# A nanobody against a bacterial DUF4186 protein

A binder at this site had to cover exposed hydrocarbon while accommodating the polar groups around it. The target, a bacterial DUF4186 domain-containing protein, presented a mostly helical surface on which leucine, isoleucine and valine lay beside glutamine and charged residues. Burying nonpolar surface generally favors association, but burying a polar group without a partner carries a cost.

Target sequence: MTIPPRSDPSFQEMMAQRLTALQGSAFRRKFRLSSKLCTYVQQKGIKTIEDHATTFIKQRLQPAFPPKDGKQTPYKGHPVFVAQHATATCCRSCLQKWHHIPKGQTLTDAEVTYIVAFILIWIQHNISSSQPPPLNAP

Starting nanobody: QVQLVESGGGLVQAGDSLRLSCAASGRINSLFTLGWFRQAPGKERERVASISGSGGSTDYADSVKGRFTISRDNAKRTLYLQMNTLKPEDTAVYYCAAELATILVYWGQGTQVTVSS

Folding the sequences together gives this model.
């Protein structure tokens, strides 16, 4: 899998295309950040959320054959977990189907950062999703 | 999609002031840190100033502290850099940036600032 540098416009276009494709799934498009989780993101700060996401991905998904693959990502309790289900970054089967990252190989550092980028951009798009953003509306 | 467009650069004399603007469009919200970077010919791009998405925290490079002020106008979706007491060493292309933690950075195309002695 070829992953462009994250600052490259082609990475941004690929990310937008894949996020749009995920909206075609009734299951994936249902996920929302509750106000409690939005508050948690705002209080912890996005750099802390990035660190949490990186840790979760490295611990639970990075091995070539993760234990209990398919059941290791909770549905609640952390904004990263909700984002993982929304972006299909919740298990190795989902990564293969939706992101073309093969099962059976340890995730590379580039693949880990790719996955974290999808998690964070989904969180960023869905912060305060029940009300218009007060600062930078489209 | 996030797009950033800088303006307000130009040629000025040492001691002058200049205000740079950055128009932001697309999905920019409080999770982004906004900032100004600059790059002089033959040098690495360096951070000049940043402002948190909440607006509560600013940071400045030592070389510009006391002379430059970063600010934002949320209603206009615009980031500003007020540059006072300009020096020839401030000559550079100035870039607006929007950063989502360390994972994503969006850049503007830059605006030239030239400070003659």
């Amino acid at each position: 899998m070829t992953i462009p540098p994250r600052s490259d416009p082609s990475f941004q276009e690929m990310m937008a295309q894949r996020l749009t494709a995920l909206q075609g799934s009734a299951f994936r498009r249902k996920f929302r950040l509750s106000s409690k989780l939005c508050t948690y993101v705002q209080q912890k700060g996005i750099k802390t959320i990035e660190d949490h996401a990186t840790t979760f991905i490295k611990q639970r998904l990075q091995p070539a054959f993760p234990p209990k693959d398919g059941k290791q990502t909770p549905y609640k309790g952390h904004p990263v977990f909700v984002a993982q289900h929304a972006t299909a970054t919740c298990c190795r089967s989902c990564l293969q189907k939706w992101h073309h990252i093969p099962k059976g190989q340890t995730l590379t550092d580039a693949e880990v950062t790719y996955i974290v980028a999808f998690i964070l951009i989904w969180i960023q798009h869905n912060i305060s999703s029940s009300q218009p953003p007060p600062l930078n509306a489209p | 999609q996030v797009q950033l467009v800088e303006s307000g650069g130009g040629l000025v004399q040492a001691g002058d002031s200049l205000r740079l603007s950055c128009a932001a469009s697309g999905r920019i919200n409080s999770l982004f840190t906004l900032g100004w970077f600059r790059q002089a010919p033959g040098k690495e791009r360096e951070r000049v100033a940043s402002i948190s998405g909440s607006g509560g925290s600013t940071d400045y490079a030592d070389s510009v502290k006391g002379r430059f002020t970063i600010s934002r106008d949320n209603a206009k979706r615009t980031l500003y850099l007020q540059m006072n007491t300009l020096k020839p060493e401030d000559t550079a292309v100035y870039y607006c940036a929007a950063e989502l933690a360390t994972i994503l950075v969006y850049w503007g195309q830059g605006t030239q600032v030239t400070v003659s002695s």

All structures and outcomes described here were computed, so the binding effects, however plausible, remain unmeasured predictions. Residues are numbered sequentially along each chain, not by an antibody scheme.

The starting nanobody bound in the model through two loops. CDR1 gathered around the target's Gln124, while CDR3 spanned a nonpolar patch and hydrogen-bonded to the target's Glu50. Each variant was compared with the parent sequence, meaning the best design up to that point.

## The three binding loops

The first variant combined F32W in CDR1 with I103F in CDR3. Phe32 had rested against target Gln124. Ile103 had contacted target Arg6, Thr113, Val116, Ala117 and Leu120, with backbone hydrogen bonds to Arg6 and Glu50. The pair was predicted to weaken binding greatly, and no reliable pose emerged. Either larger ring may have been too bulky.

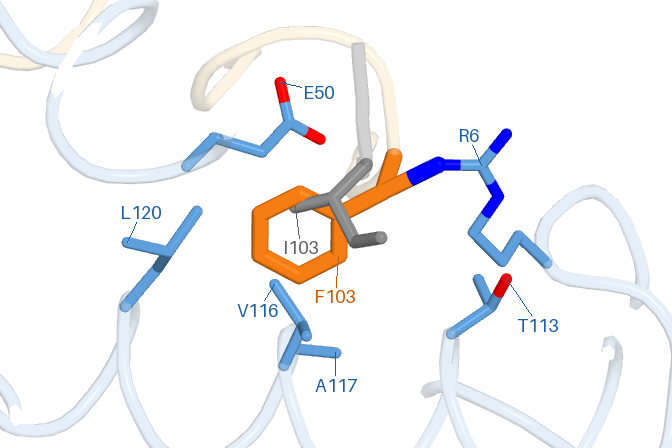
I103F is shown with target Arg6, Glu50, Thr113, Val116, Ala117 and Leu120, with the old side chain gray, the new one orange and target residues blue. Throughout, dashed lines are the polar contacts of just the one model drawn; the text follows the consensus of the predictions, so the two can differ.

G55D replaced a CDR2 glycine that had no steady contact with the target. It was computed to be favorable and entered the parent sequence. The aspartate made no steady contact either, so contacts did not explain the gain.

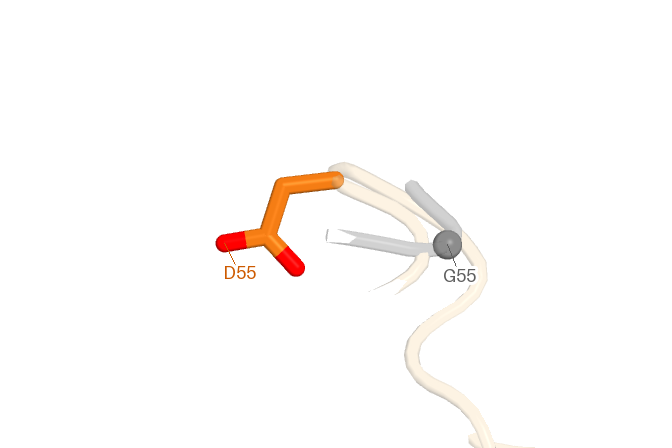
G55D is shown with no target residue close enough to draw.

Next came S30N in CDR1 and A101G in CDR3. Ser30 had lacked a steady partner, whereas Ala101 had lain against target Ile46, Lys47 and Glu50. The modelled interface improved, and both replacements were kept. Asn30 hydrogen-bonded to target Gln42, while Gly101 only grazed the alanine's former neighbors. The pose shifted, and binder Ile103 exchanged its backbone bond to Glu50 for packing. The longer amide's reach, glycine's flexibility or both may have helped.

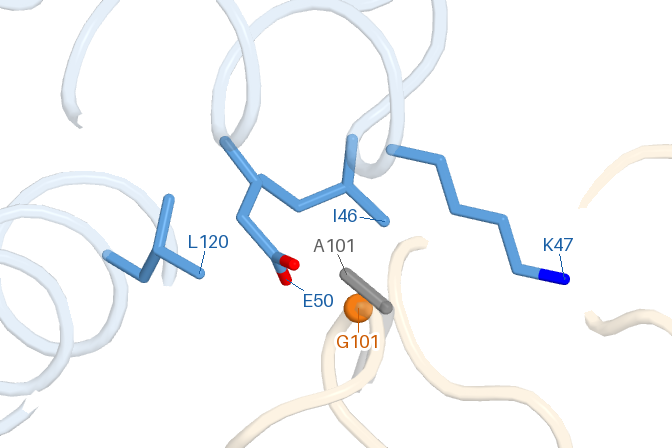
A101G is shown with target Ile46, Lys47, Glu50 and Leu120.

## CDR1 and the neighboring CDR2

F32I and L34M changed the CDR1 ring beside target Gln124 and a leucine with no steady target contact. Together they were predicted to be harmful. Ile32 still touched Gln124, but the pose moved and CDR3 lost packing against target Met15, Glu50 and Ala117. A change in how CDR1 was supported may have spread across the interface.

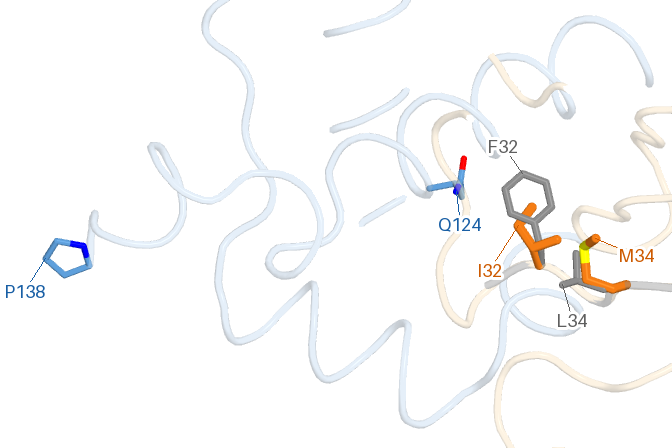
F32I and L34M are shown with target Gln124 and Pro138.

L31W was paired with L34I. Leu31 had nestled among target Val41, Gln124 and Ile127, while Leu34 had no partner there. The modelled interface deteriorated sharply. Trp31 reached target Ile46, Ile49 and Ile123 but left Ile127. In the shifted pose, binder Asn30 lost its bond to Gln42, and binder Ile103 left Leu120, although it regained its Glu50 bond. The indole may have gained its contacts by displacing the rest of the binder.

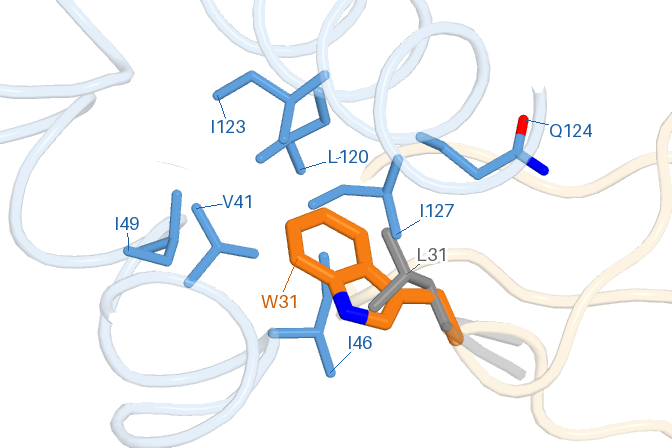
L31W is shown with target Val41, Ile46, Ile49, Ile123, Gln124 and Ile127.

Another variant changed the same leucine through L31I and added G53D at a CDR2 glycine that had brushed target Pro134. This was computed to be strongly unfavorable. Ile31 touched target Ile46 and Gln124 but lost Val41 and Ile127, Asp53 found no steady partner, and CDR3 shed several contacts. Branching nearer the backbone may have spoiled the fit at 31, though the new charge could also have contributed.

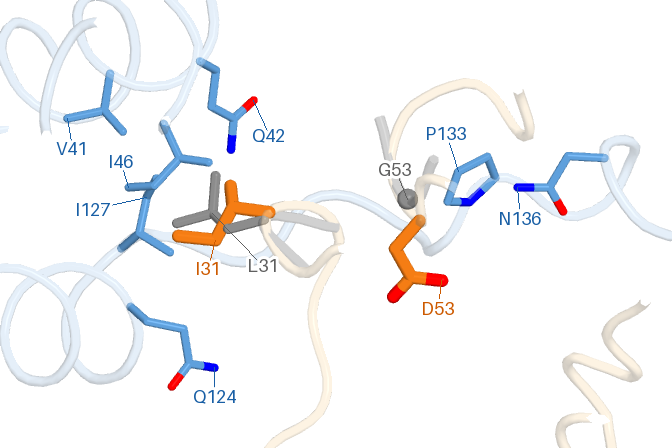
L31I and G53D are shown with target Val41, Gln42, Ile46, Gln124, Ile127, Pro133 and Asn136.

G53L and S54Y enlarged two CDR2 residues that had skimmed the target's tail, both at Pro134 and the serine also at Asn136. Binding was predicted to weaken greatly. The complex could not be placed with confidence, perhaps because the loop had little room for bulk or needed its glycine to turn.

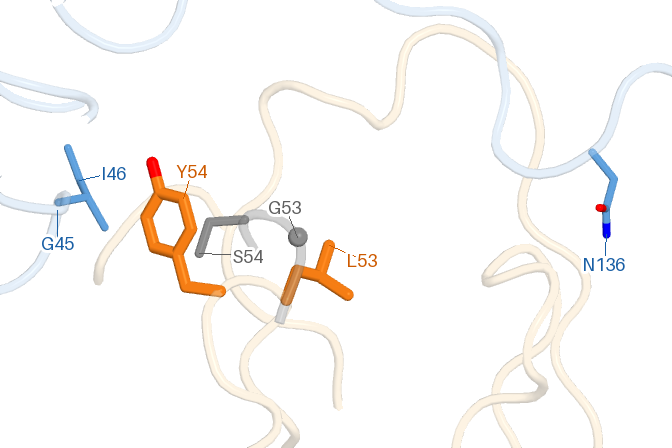
G53L and S54Y are shown with target Gly45, Ile46 and Asn136.

L31M and S52R altered the leucine beside target Val41, Gln124 and Ile127 and a CDR2 serine without steady contacts. The combination was predicted to be very harmful, leaving no dependable pose. Methionine preserved nonpolar character but not leucine's forked shape, while arginine added bulk and charge. Either could have been responsible.

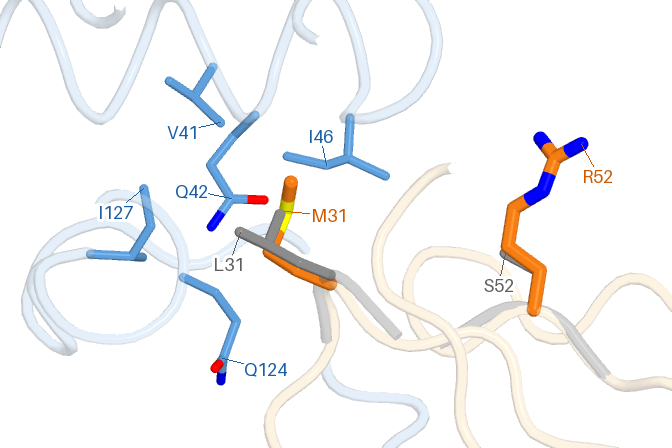
L31M and S52R are laid onto the parent's pose beside target Val41, Gln42, Ile46, Gln124 and Ile127.

The same two positions, one packed and one free of the target, then received L31T and S52W. The modelled interface deteriorated severely, and its arrangement became uncertain. Threonine probably covered less of the nonpolar surface, and tryptophan may have crowded CDR2.

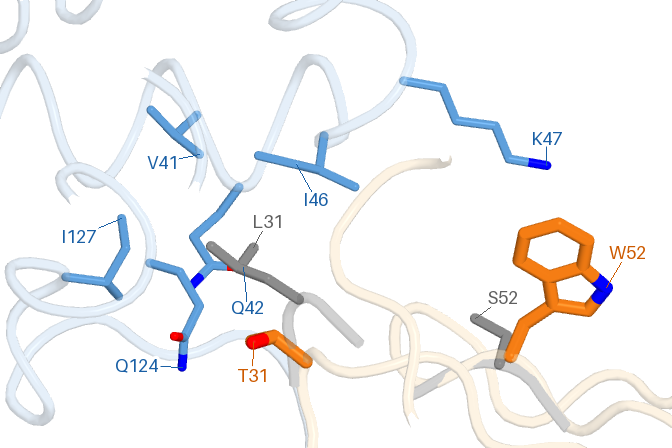
L31T and S52W are laid onto the parent's pose beside target Val41, Gln42, Ile46, Lys47, Gln124 and Ile127.

S54A removed the hydroxyl from the serine that had grazed target Pro134 and Asn136. It was predicted to be harmless but no better, so the parent sequence stayed. The pose shifted and Ala54 had no steady contact, suggesting that the serine's light touch had mattered little.

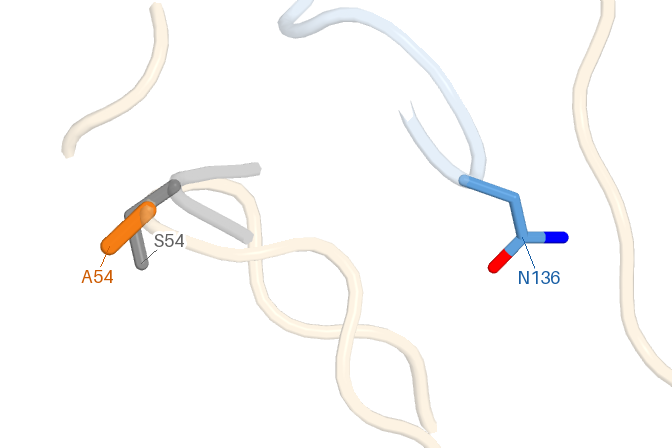
S54A is shown with target Asn136.

R27K exchanged one positive CDR1 residue for another. Arg27 had packed against and hydrogen-bonded to target His125, while its backbone bonded to Gln124. Predicted binding was essentially unchanged, and arginine stayed. Lys27 kept the packing and the backbone bond but lost the His125 bond, which therefore seemed dispensable.

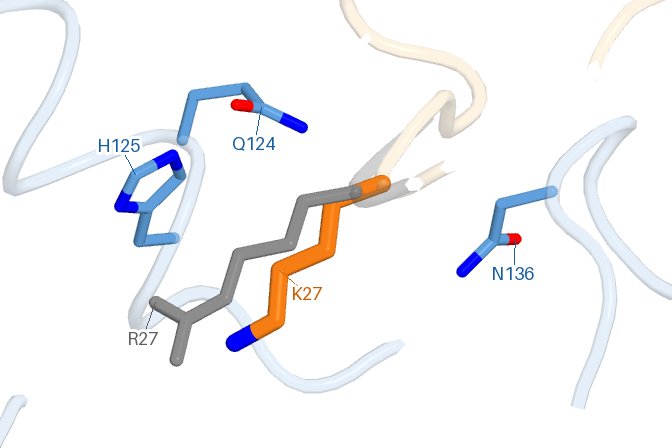
R27K is shown with target Gln124, His125 and Asn136.

## CDR3 and CDR1 along the helical face

L31I returned alongside I103D. Leu31 had touched target Val41, Gln124 and Ile127, while Ile103 had covered target Arg6, Glu50, Thr113, Val116, Ala117 and Leu120. The pair was computed to be highly unfavorable, with no trustworthy pose. Aspartate would have put a negative charge against nonpolar surface and near Glu50, a plausible penalty that could not be separated from that of L31I.

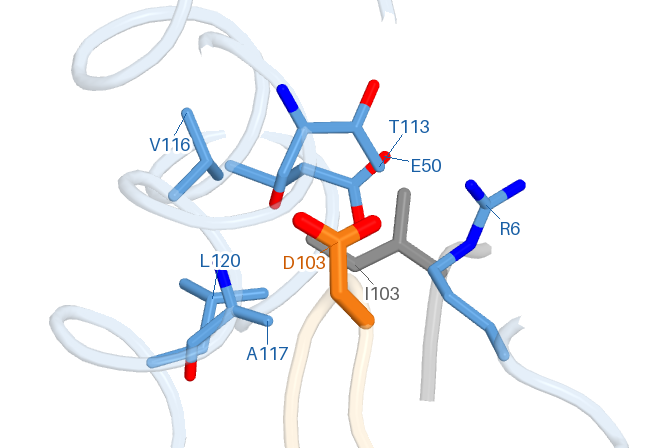
I103D is laid onto the parent's pose beside target Arg6, Glu50, Thr113, Val116, Ala117 and Leu120.

L31K changed that CDR1 leucine again, together with Y106F at a CDR3 tyrosine lying against target Gln12 and Ile121. A large weakening of binding was predicted, and the model settled on no convincing pose. Placing lysine's charge beside target Val41 and Ile127 seemed a likelier cause than losing a hydroxyl, though neither was isolated.

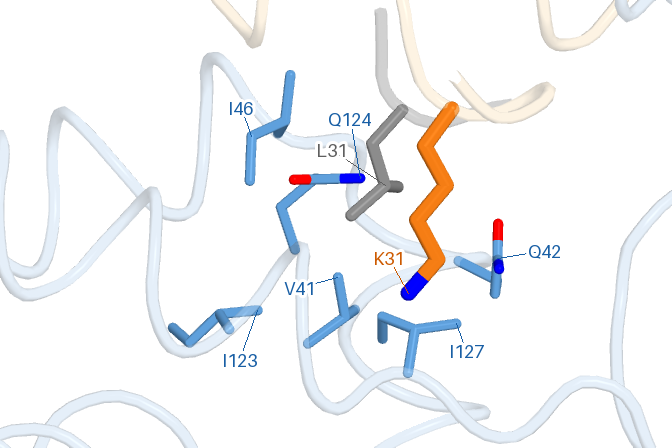
L31K is laid onto the parent's pose beside target Val41, Gln42, Ile46, Ile123, Gln124 and Ile127.

Y106A alone removed the whole ring that had contacted target Gln12 and Ile121. The replacement was computed to be neutral and was not kept. Ala106 scarcely reached Gln12, and other CDR3 contacts loosened, but binder Val105 moved onto Ile121 and binder Trp107 onto Gln12. These neighbors apparently compensated for the tyrosine.

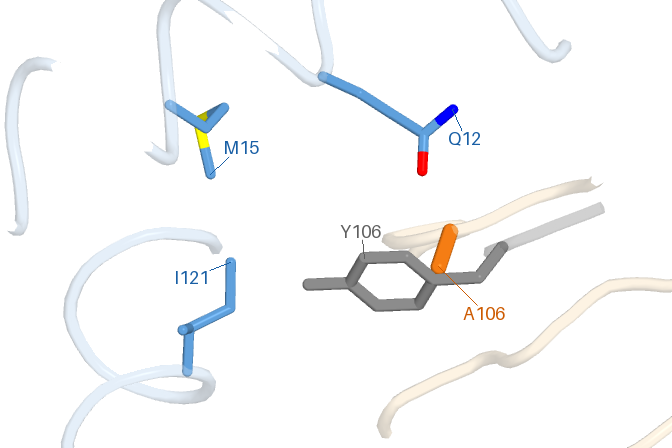
Y106A is shown with target Gln12, Met15 and Ile121.

E99I and L104V both lay in CDR3. Glu99 had no steady target contact, whereas Leu104 had packed against target Phe11, Met15, Ala117 and Ile121. The pair was predicted to strengthen binding and joined the parent sequence. Ile99 made no steady contact, and Val104 only brushed target Arg6.

The pose shifted, costing the binder's Ile103 its Leu120 contact and its Val105 and Tyr106 their contacts with Gln12. In exchange, Val105 met target Ile121, framework Arg45 met target Ser7, and framework Trp107 hydrogen-bonded to the backbone of target Arg6. A reshaped CDR3 may have let the framework engage, but neither replacement could be credited alone.

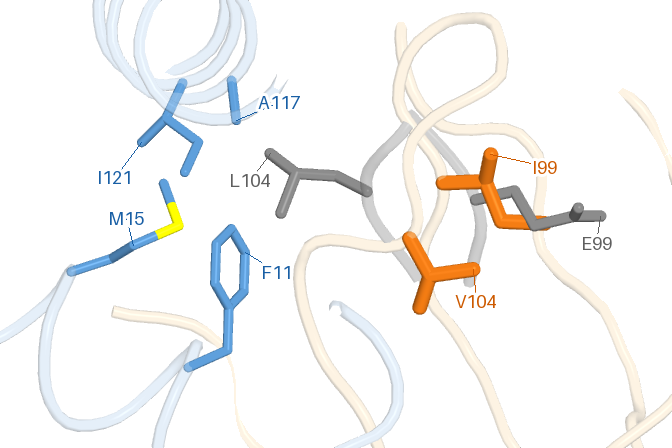
L104V and E99I are shown with target Phe11, Met15, Ala117 and Ile121.

N30K and V105I replaced the CDR1 asparagine bonded to target Gln42 and the CDR3 valine against target Ile121. The modelled interface held about level, so the parent sequence remained. Lys30 had no steady partner and two framework contacts lapsed, while Ile105 reached target Ala117 as well as Ile121. Extra packing may have offset the losses.

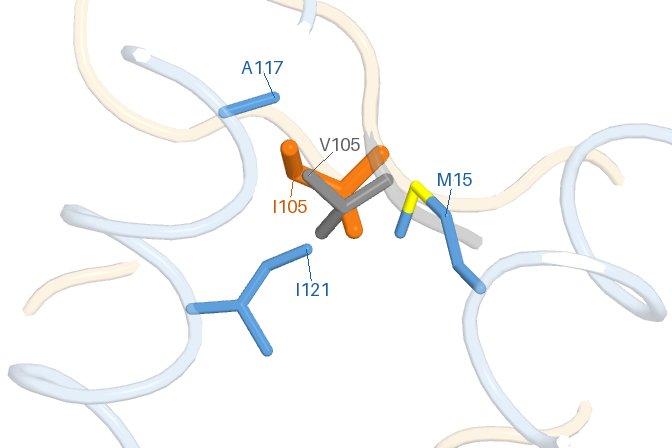
V105I is shown with target Met15, Ala117 and Ile121.

L31I was then combined with L100P. Leu31 now contacted target Val41, Ile46, Gln124 and Ile127, and Leu100 in CDR3 contacted target Ile46, Leu120, Ile121 and Gln124. The variant was predicted to be severely harmful and yielded no reliable pose. Proline would have shortened a central nonpolar side chain and constrained the backbone, although L31I might have sufficed to cause the loss.

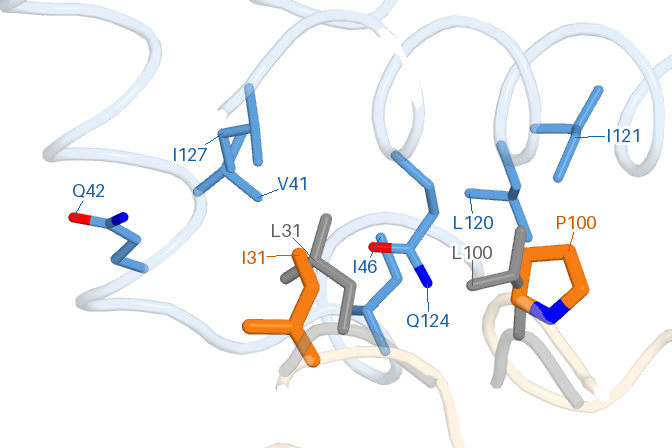
L100P and L31I are shown with target Val41, Gln42, Ile46, Leu120, Ile121, Gln124 and Ile127.

F32V shrank the CDR1 residue against target Gln124, while D55E lengthened a CDR2 residue without steady contacts. They were predicted to be harmless, with no gain, and were left out. Val32 still touched Gln124, and Glu55 remained unpartnered. An aromatic ring thus seemed unnecessary at 32, so the earlier loss with F32I might have involved L34M or the different parent sequence.

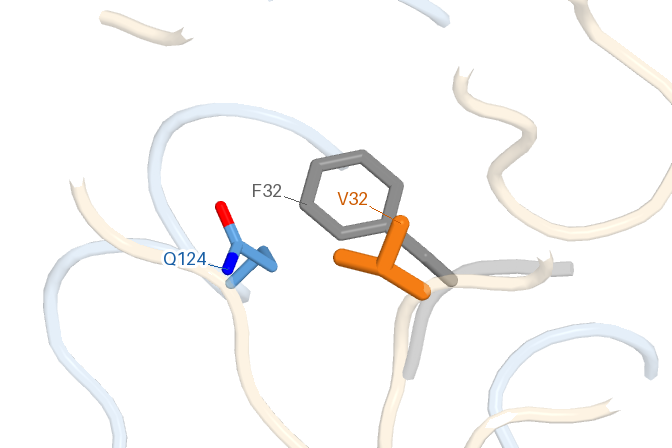
F32V is shown with target Gln124.

## The whole interface

The best design carried S30N, G55D, E99I, A101G and L104V. It was predicted to bind far better than the starting nanobody, with a confidently modelled interface.

Final nanobody: QVQLVESGGGLVQAGDSLRLSCAASGRINNLFTLGWFRQAPGKERERVASISGSDGSTDYADSVKGRFTISRDNAKRTLYLQMNTLKPEDTAVYYCAAILGTIVVYWGQGTQVTVSS

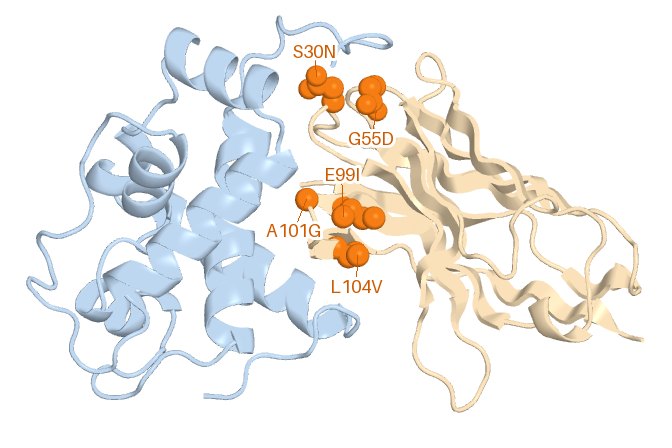
The final complex is shown with the target pale blue, the binder pale orange and side chains that differ from the start as orange spheres.

The predictions favored medium-sized aliphatic side chains at the binder's main packing positions. Leu31 covered target Val41, Ile46 and Ile127, Leu100 covered Ile46, Leu120 and Ile121, and Ile103 covered Thr113, Val116 and Ala117. Every variant that changed one of these fared much worse, although each also carried a second replacement. Valine or isoleucine at binder position 105 suited target Ile121.

Polar partners surrounded this core. Binder Asn29 and the backbone of Arg27 bonded to target Gln124, Asn30 to Gln42, Thr102 to Glu50, and Trp107 to the backbone of Arg6. Of these, Asn29, Thr102 and Trp107 were never varied. The models also favored an acidic residue at binder position 55 and, in their respective pairs, glycine at 101 and valine at 104, while tolerating smaller residues at 32, 54 and 106.

What the predictions argued against was charge, extra bulk or altered shape at the main packing positions, and large side chains at CDR2 positions 52 to 54.